# Fitting a nanobody to a bacterial GxxExxY protein

A surface that mixes charged and oily groups poses an awkward problem for a binder. Covering the hydrocarbon is generally favorable, but it can also strip water from neighboring charges and amides, which then need new partners. This site on a bacterial GxxExxY protein was such a surface, with leucines and an isoleucine lying among glutamines, acids and lysines.

The target sequence was: MDGMNLETATETIIGIGYAVMNEVGCGLREKAYENAMVREFQLRSIPYDQQKAYPVYYKDTQVDLLIPDLVVFDKVVIDTKTIKFISDRELAEMLTYLKVTKLPAGLILNFGNPKVEVKRIHPLR

The starting nanobody was: QWQLVESGGGLVQAGGSLRLSCTASGFTIEDNFVGWYRQTAGNEREWVAFITTVDRTNYADSVKGRFTISRDNAKNTVYLQMNSLKPEDTAVYYCAAAKGVRRAGDEGSWKYWGQGTPVTVSS

Predicted complex (target, then binder):
Amino acid sequence: MDGMNLETATETIIGIGYAVMNEVGCGLREKAYENAMVREFQLRSIPYDQQKAYPVYYKDTQVDLLIPDLVVFDKVVIDTKTIKFISDRELAEMLTYLKVTKLPAGLILNFGNPKVEVKRIHPLR
Amino acid sequence: QWQLVESGGGLVQAGGSLRLSCTASGFTIEDNFVGWYRQTAGNEREWVAFITTVDRTNYADSVKGRFTISRDNAKNTVYLQMNSLKPEDTAVYYCAAAKGVRRAGDEGSWKYWGQGTPVTVSS
């Protein structure tokens, strides 16, 4: 499970995003694309967590729970969107996810247009 | 047009059990995150438990191991089984739902709210 490097993991997930769009097309709700990716993960035996909650601490006090759509290969946080374009708002939100989860990479996949828009995000530092 | 209705609250002795129900009408519980909050007099609501659209369950530390959340999509209902009840569990329990929840501890993340069902745990 730990043999796949981060670059290969992200490329695999992006490829699945394109495969989902090619198969089902634009115009569905966000959850449909999320579930389609999950089905592809299942068919390929790719490890994933869907809607897993991560506690947010301020020092020793839990102040929130964050729930990313997907964490794949135990390494990459995935956000599926159906918006016009990925803006700084989505990027900032992903940076928070990466800080809280302590995972090394994030992907925002936007299925809102006929071409899938992809942003790769790495933690600050 | 939509509604969440809690039931199952009441008076119980410490160490006892209650099962709360939250039934939705006007929307499908299967497509929603559903959670339970509680509120004691003079305090803000605190989240207790929630279940995601893929049946992942999450619990506040104060109830972990004693409370169980579950979903029956055929009855459009979510349950909170509360065991080993303590006087500190005395509160009004509220059911809440939303299609997507990114920050479960934030009351603003939840779109639909029930009216609440009171639970009293006596010593």

Residue numbers run sequentially along each chain and do not follow an antibody numbering scheme. Every structure and outcome here was computed, with no assay behind it. Each mutant was compared with the parent, meaning the best design up to that point.

## CDR2 and its neighbors around target Gln51 and Ile67

Swapping the nanobody's threonine 52 to histidine, in CDR2, was predicted to weaken binding greatly. Thr52 had rested against target Gln51 and hydrogen-bonded to it, whereas the mutant could not be placed reliably on the target. A histidine ring can form hydrogen bonds too, but it probably could not reproduce the geometry of the compact threonine.

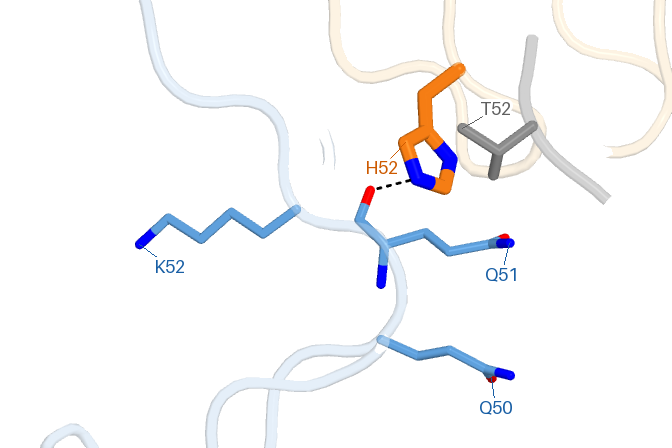
Threonine 52 to histidine, with the old side chain in gray, the new one in orange, and target Gln50, Gln51 and Lys52 in blue. The close-ups each come from a single predicted structure, whose polar contacts are dashed; the text goes by what most predictions agree on, which may be fewer bonds.

Further along CDR2, valine 54 to serine sharply decreased predicted affinity. The valine had packed against target Gln50 and Gln51. The serine mutant gave no dependable model of the complex, but the result suggested that nonpolar contact mattered even against glutamines, whose amides sit on hydrocarbon stems.

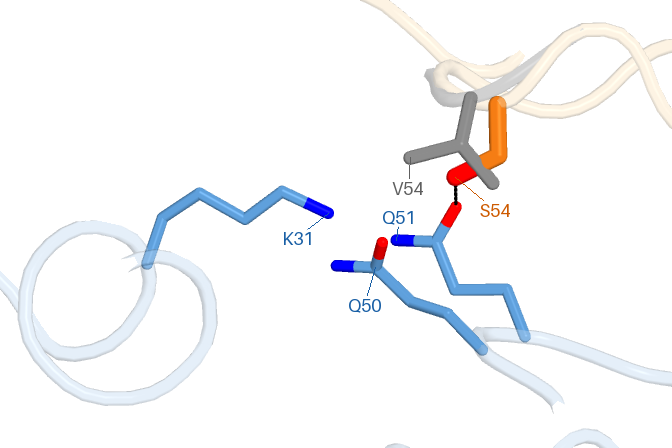
Valine 54 to serine, beside target Lys31, Gln50 and Gln51.

The mutant carrying threonine 53 to arginine, also in CDR2, was predicted to bind more weakly. Thr53 had hydrogen-bonded to target Lys31 and Gln51, with its backbone also bonding to Gln51. Where the arginine would settle remained uncertain, although a long, positive side chain seemed a poor neighbor for a lysine.

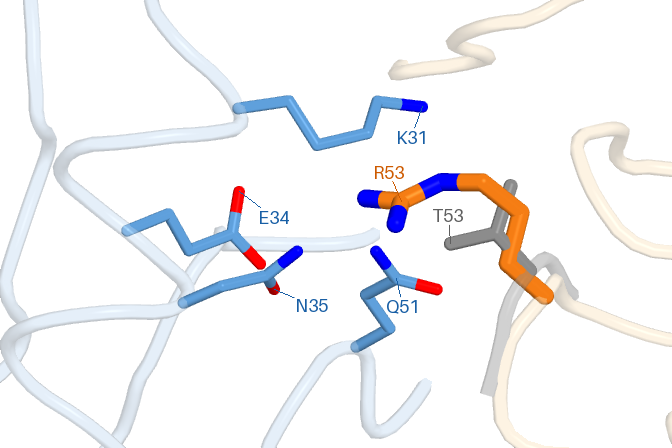
Threonine 53 to arginine, with target Lys31, Glu34, Asn35 and Gln51.

In CDR3, valine 101 to phenylalanine caused a large drop in predicted affinity. Val101 had made a hydrophobic contact with target Ile67, and no trustworthy arrangement emerged after the swap. Since both side chains are nonpolar, the size or shape of the ring was the likelier problem.

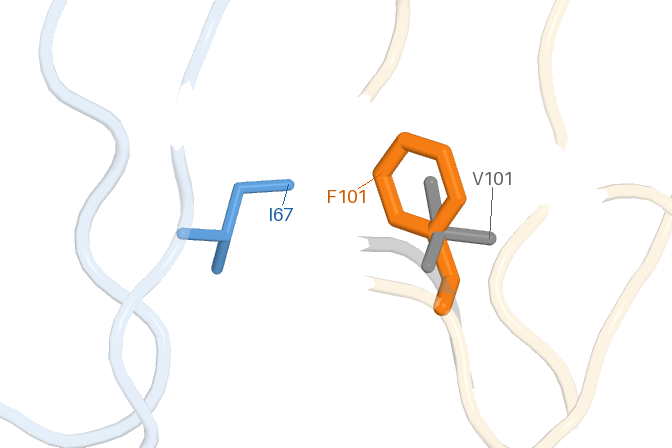
Valine 101 to phenylalanine, next to target Ile67.

Back in CDR2, threonine 53 to lysine was predicted to weaken binding severely. The swap removed the hydroxyl that had bonded to target Lys31 and Gln51, and the resulting complex was too uncertain to read. Together with the arginine mutant, it suggested that length, positive charge or both were unwelcome here.

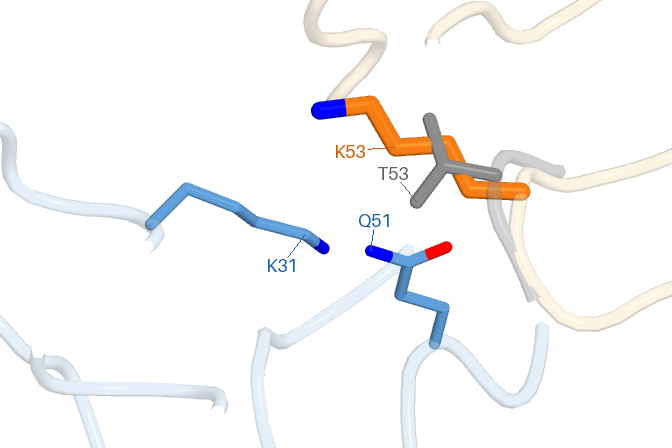
Threonine 53 to lysine, with target Lys31 and Gln51.

Predicted affinity fell steeply with the CDR2 swap of valine 54 to histidine. The modelling could not establish what replaced the valine's packing against target Gln50 and Gln51. A smaller and a larger polar residue had now both fared badly, consistent with a preference for a compact, nonpolar group.

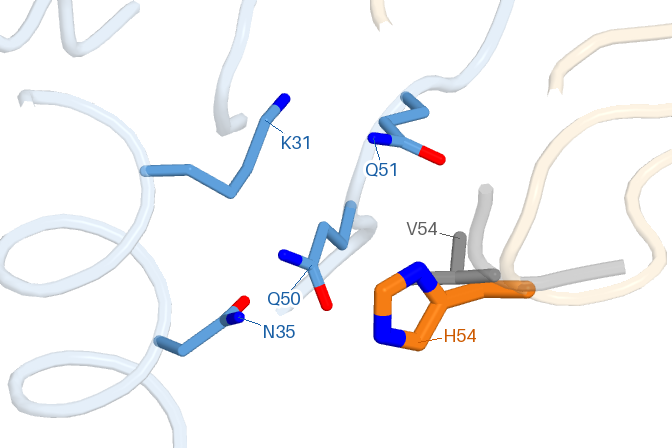
Valine 54 to histidine, among target Lys31, Asn35, Gln50 and Gln51.

Changing asparagine 58 to methionine, at the end of CDR2, greatly decreased predicted affinity. Asn58 had only grazed target Ala53, yet the mutant had no well-defined placement on the target. So light a contact did not explain so large a loss.

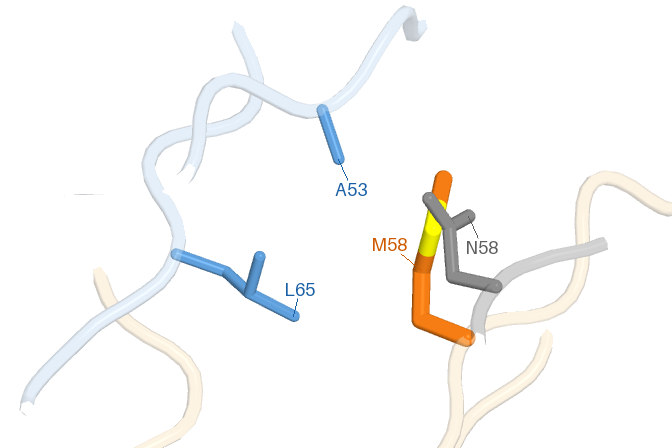
Asparagine 58 to methionine, near target Ala53 and Leu65.

The next mutant, asparagine 58 to isoleucine, was also predicted to bind far more weakly. Again the faint contact with target Ala53 gave way to an unreliable complex. Both replacements were hydrophobic, so the asparagine's polar amide may have helped the nanobody hold its own local shape.

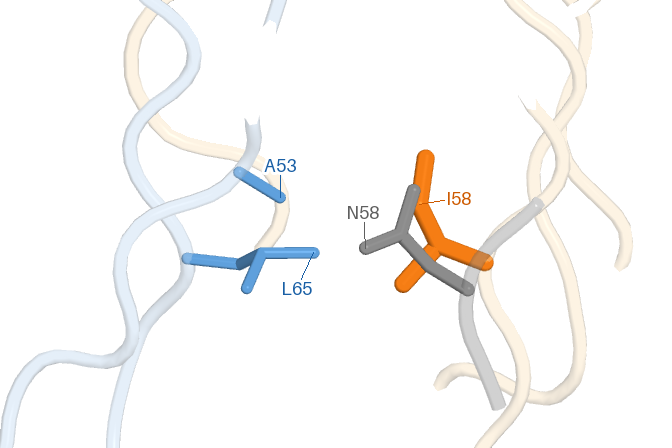
Asparagine 58 to isoleucine, near target Ala53 and Leu65.

Reversing a CDR2 charge, arginine 56 to glutamate, was predicted to weaken binding. Arg56 had formed a salt bridge with target Asp49, hydrogen-bonded to the backbone of Gln50 and leaned on Lys52. The glutamate's contacts could not be assigned, but an acid would presumably repel Asp49 and could not donate the same hydrogen bond.

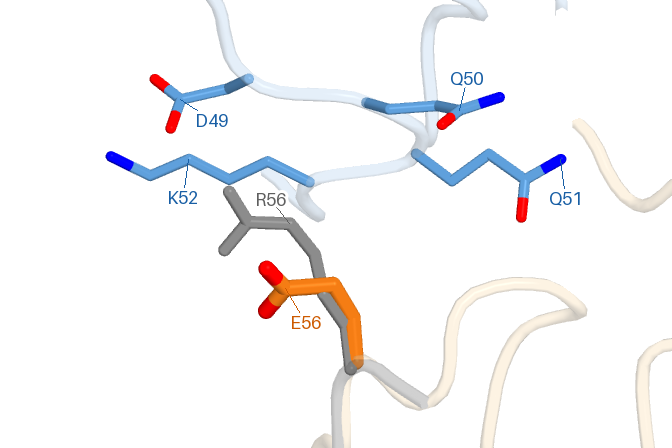
Arginine 56 to glutamate, alongside target Asp49, Gln50, Gln51 and Lys52.

In CDR1, phenylalanine 33 to threonine lowered predicted affinity by a wide margin. The ring had touched both Gln51 and Ile67 of the target, spanning the patches held by CDR2 and CDR3. Threonine was probably too short to do the same, though its model was too doubtful to show this. The starting nanobody remained the parent.

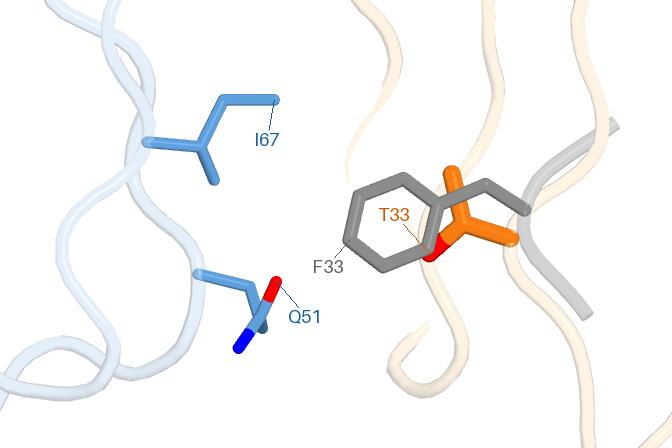
Phenylalanine 33 to threonine, with target Gln51 and Ile67.

## CDR3 along the target's Asp64 strand

Swapping arginine 103 to leucine in CDR3 was predicted to strengthen binding, and this mutant became the parent. Arg103 had made a salt bridge with target Asp64 and packed against Leu66, while the leucine packed against both. An exposed salt bridge often earns little because water already satisfies its partners, so a good nonpolar fit may have been worth more.

The nanobody's neighboring Arg102 changed partners as well. It lost its salt bridges to target Asp69 and Asp79, escaped the like charge of Lys81, and came to lie against Glu93 and Tyr97. That rearrangement may also have contributed.

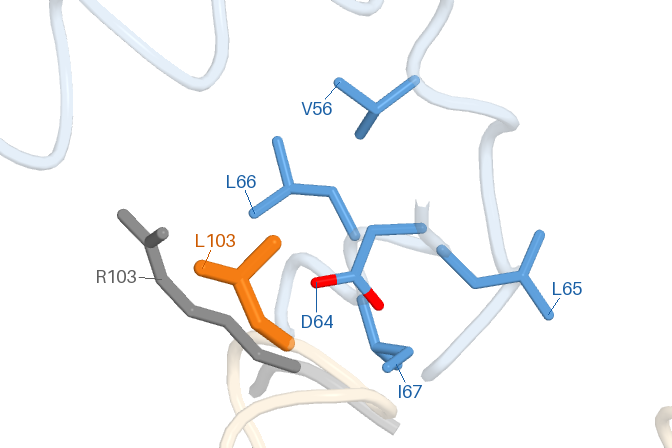
Arginine 103 to leucine, with target Val56, Asp64, Leu65, Leu66 and Ile67.

On that parent, the CDR3 swap of glycine 105 to phenylalanine increased predicted affinity. Glycine had offered only a backbone hydrogen bond to target Asp64. Phenylalanine kept that bond and lay along Gln62, Val63, Asp64 and Leu65, while the nanobody's Ala104 picked up contact with target Leu65. The ring probably helped by covering more of the strand without sacrificing the existing bond. Phe105 was carried forward with Leu103.

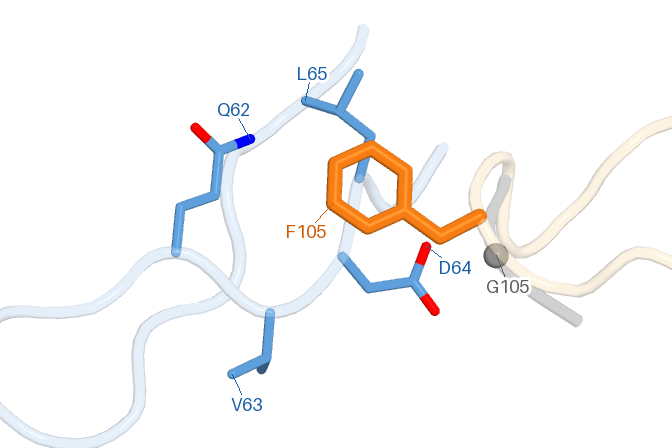
Glycine 105 to phenylalanine, beside target Gln62, Val63, Asp64 and Leu65.

## Target Ile67 and the acidic patch around Asp69

In CDR1, phenylalanine 33 to isoleucine was predicted to weaken binding relative to the new parent. Isoleucine still touched target Gln51 but no longer reached Ile67, and the nanobody's Ala104 lost its packing against target Leu65.

Other changes looked helpful: target Arg29 gained a salt bridge with nanobody Asp31 and was no longer close to the positive Lys99 of CDR3, while nanobody Thr53 packed against target Lys31. They evidently did not compensate. As with threonine at this position, the likely shortfall was the ring's reach, and Phe33 stayed.

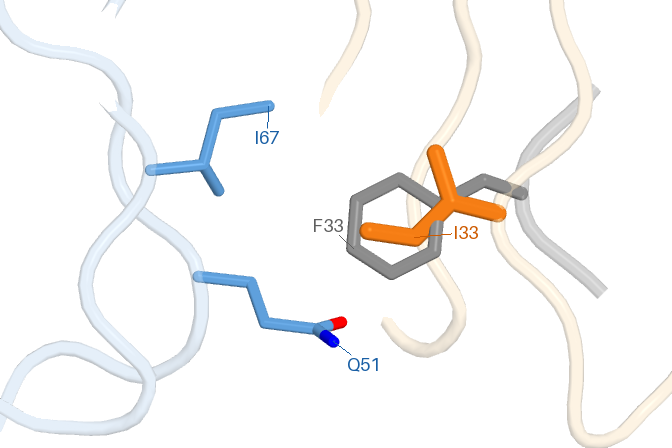
Phenylalanine 33 to isoleucine, with target Gln51 and Ile67.

Predicted affinity rose with glycine 100 to arginine in CDR3. The glycine had made no consistent contact with the target, whereas the arginine formed salt bridges to Glu30 and Asp69, the latter being an acid that nanobody Arg102 had released earlier. It also came near target Lys81, but attraction to the acids apparently outweighed that repulsion. Arg100 joined Leu103 and Phe105 in the parent.

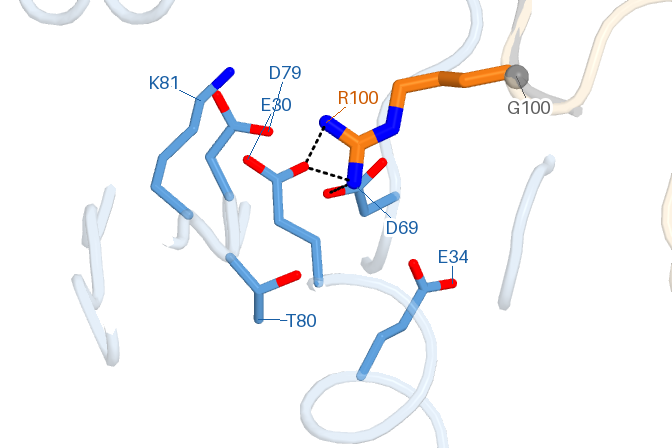
Glycine 100 to arginine, among target Glu30, Glu34, Asp69, Asp79 and Lys81.

## Side chains facing target Asp49, Asp64 and Leu65

The CDR2 swap of arginine 56 to lysine left predicted affinity about the same. Lysine kept the hydrogen bond to the backbone of target Gln50 and packed against that residue, but lost the Asp49 salt bridge and the Lys52 contact. Set beside the glutamate mutant, this suggested that a positive hydrogen-bond donor mattered more than that particular salt bridge. The parent kept its arginine.

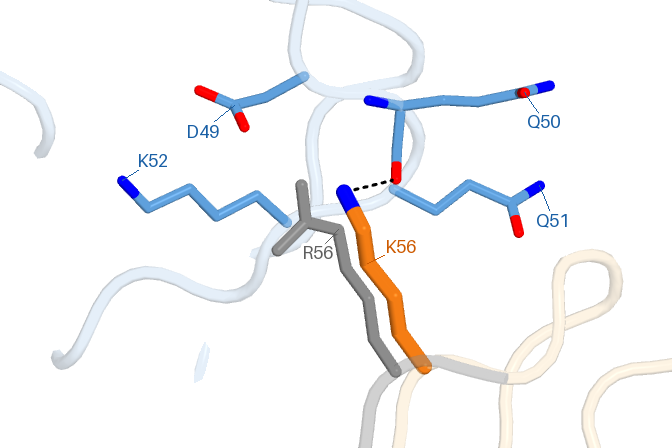
Arginine 56 to lysine, alongside target Asp49, Gln50, Gln51 and Lys52.

Changing leucine 103 to serine in CDR3 decreased predicted affinity. Serine hydrogen-bonded to target Asp64 but gave up the leucine's packing against Asp64 and Leu66. The losses spread along the nanobody loop: Val101 lost its packing with target Ile67, Arg102 its packing with Tyr97, and Ala104 its backbone bond to Asp64. Leucine, which was retained, may therefore have helped to seat its neighbors too.

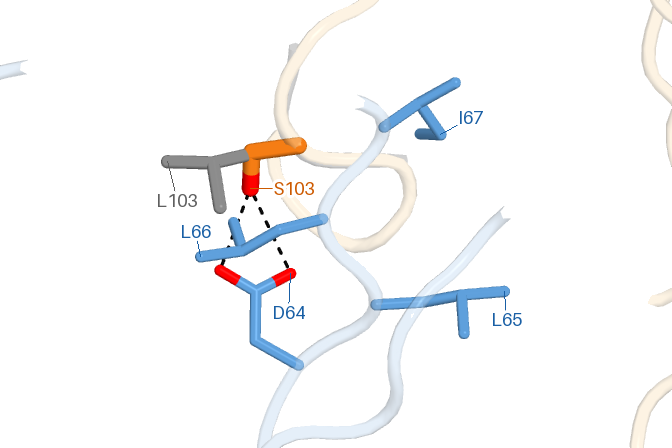
Leucine 103 to serine, with target Asp64, Leu65, Leu66 and Ile67.

A mutant with asparagine 58 to leucine in CDR2 was predicted to bind more weakly than the parent. Asn58 had only brushed target Ala53 and Leu65, and the leucine made fuller contact with Leu65, so the contacts did not account for the loss. The result did agree with those for methionine and isoleucine, and the asparagine stayed.

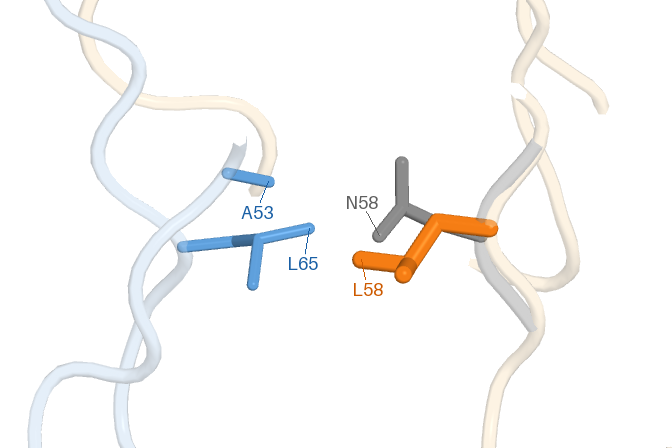
Asparagine 58 to leucine, near target Ala53 and Leu65.

## The whole interface

The best design combined three CDR3 swaps: glycine 100 to arginine, arginine 103 to leucine and glycine 105 to phenylalanine. Its interface was modelled with confidence, and it was predicted to bind far more strongly than the starting nanobody.

Its sequence was: QWQLVESGGGLVQAGGSLRLSCTASGFTIEDNFVGWYRQTAGNEREWVAFITTVDRTNYADSVKGRFTISRDNAKNTVYLQMNSLKPEDTAVYYCAAAKRVRLAFDEGSWKYWGQGTPVTVSS

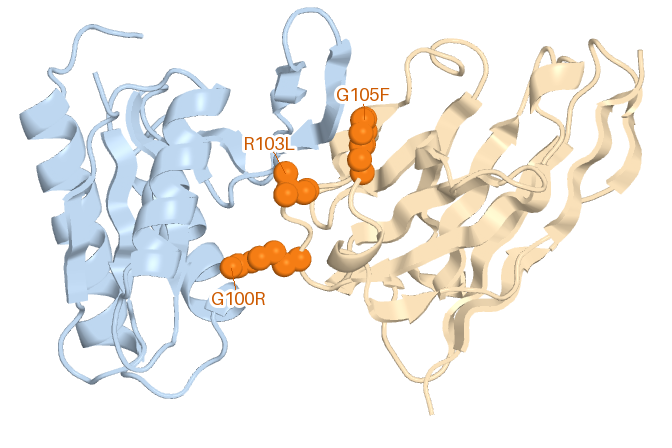
The whole final complex, with the target in pale blue, the nanobody in pale orange and the side chains that differ from the start as orange spheres.

Around target Gln51, the predictions favored compact side chains on the nanobody: hydrogen-bonding threonines at 52 and 53, and a nonpolar valine at 54. They also favored a positive residue at 56, either arginine or lysine, and a phenylalanine at 33 that reached from target Gln51 to Ile67. The nanobody's Trp47 and Phe50 covered target Leu65, although neither was varied.

Along the target's Gln62 to Ile67 stretch, nanobody residues 102 and 104 paired backbone to backbone with Ile67 and Leu65. The predictions favored surrounding those bonds with nonpolar side chains of fitting size, namely valine at 101, leucine at 103 and phenylalanine at 105, and adding an arginine at 100 to meet target Glu30 and Asp69.

They disfavored histidine at 52, long positive side chains at 53, polar replacements at 54, an acid at 56, smaller residues at 33, a bulky ring at 101 and serine at 103. Hydrophobic replacements for Asn58 also fared poorly, however lightly that residue touched the target. Overall, the predictions favored preserving the fit of CDR1 and CDR2 while giving CDR3 hydrocarbon where it faced the strand and positive charge where it faced the cluster of acids.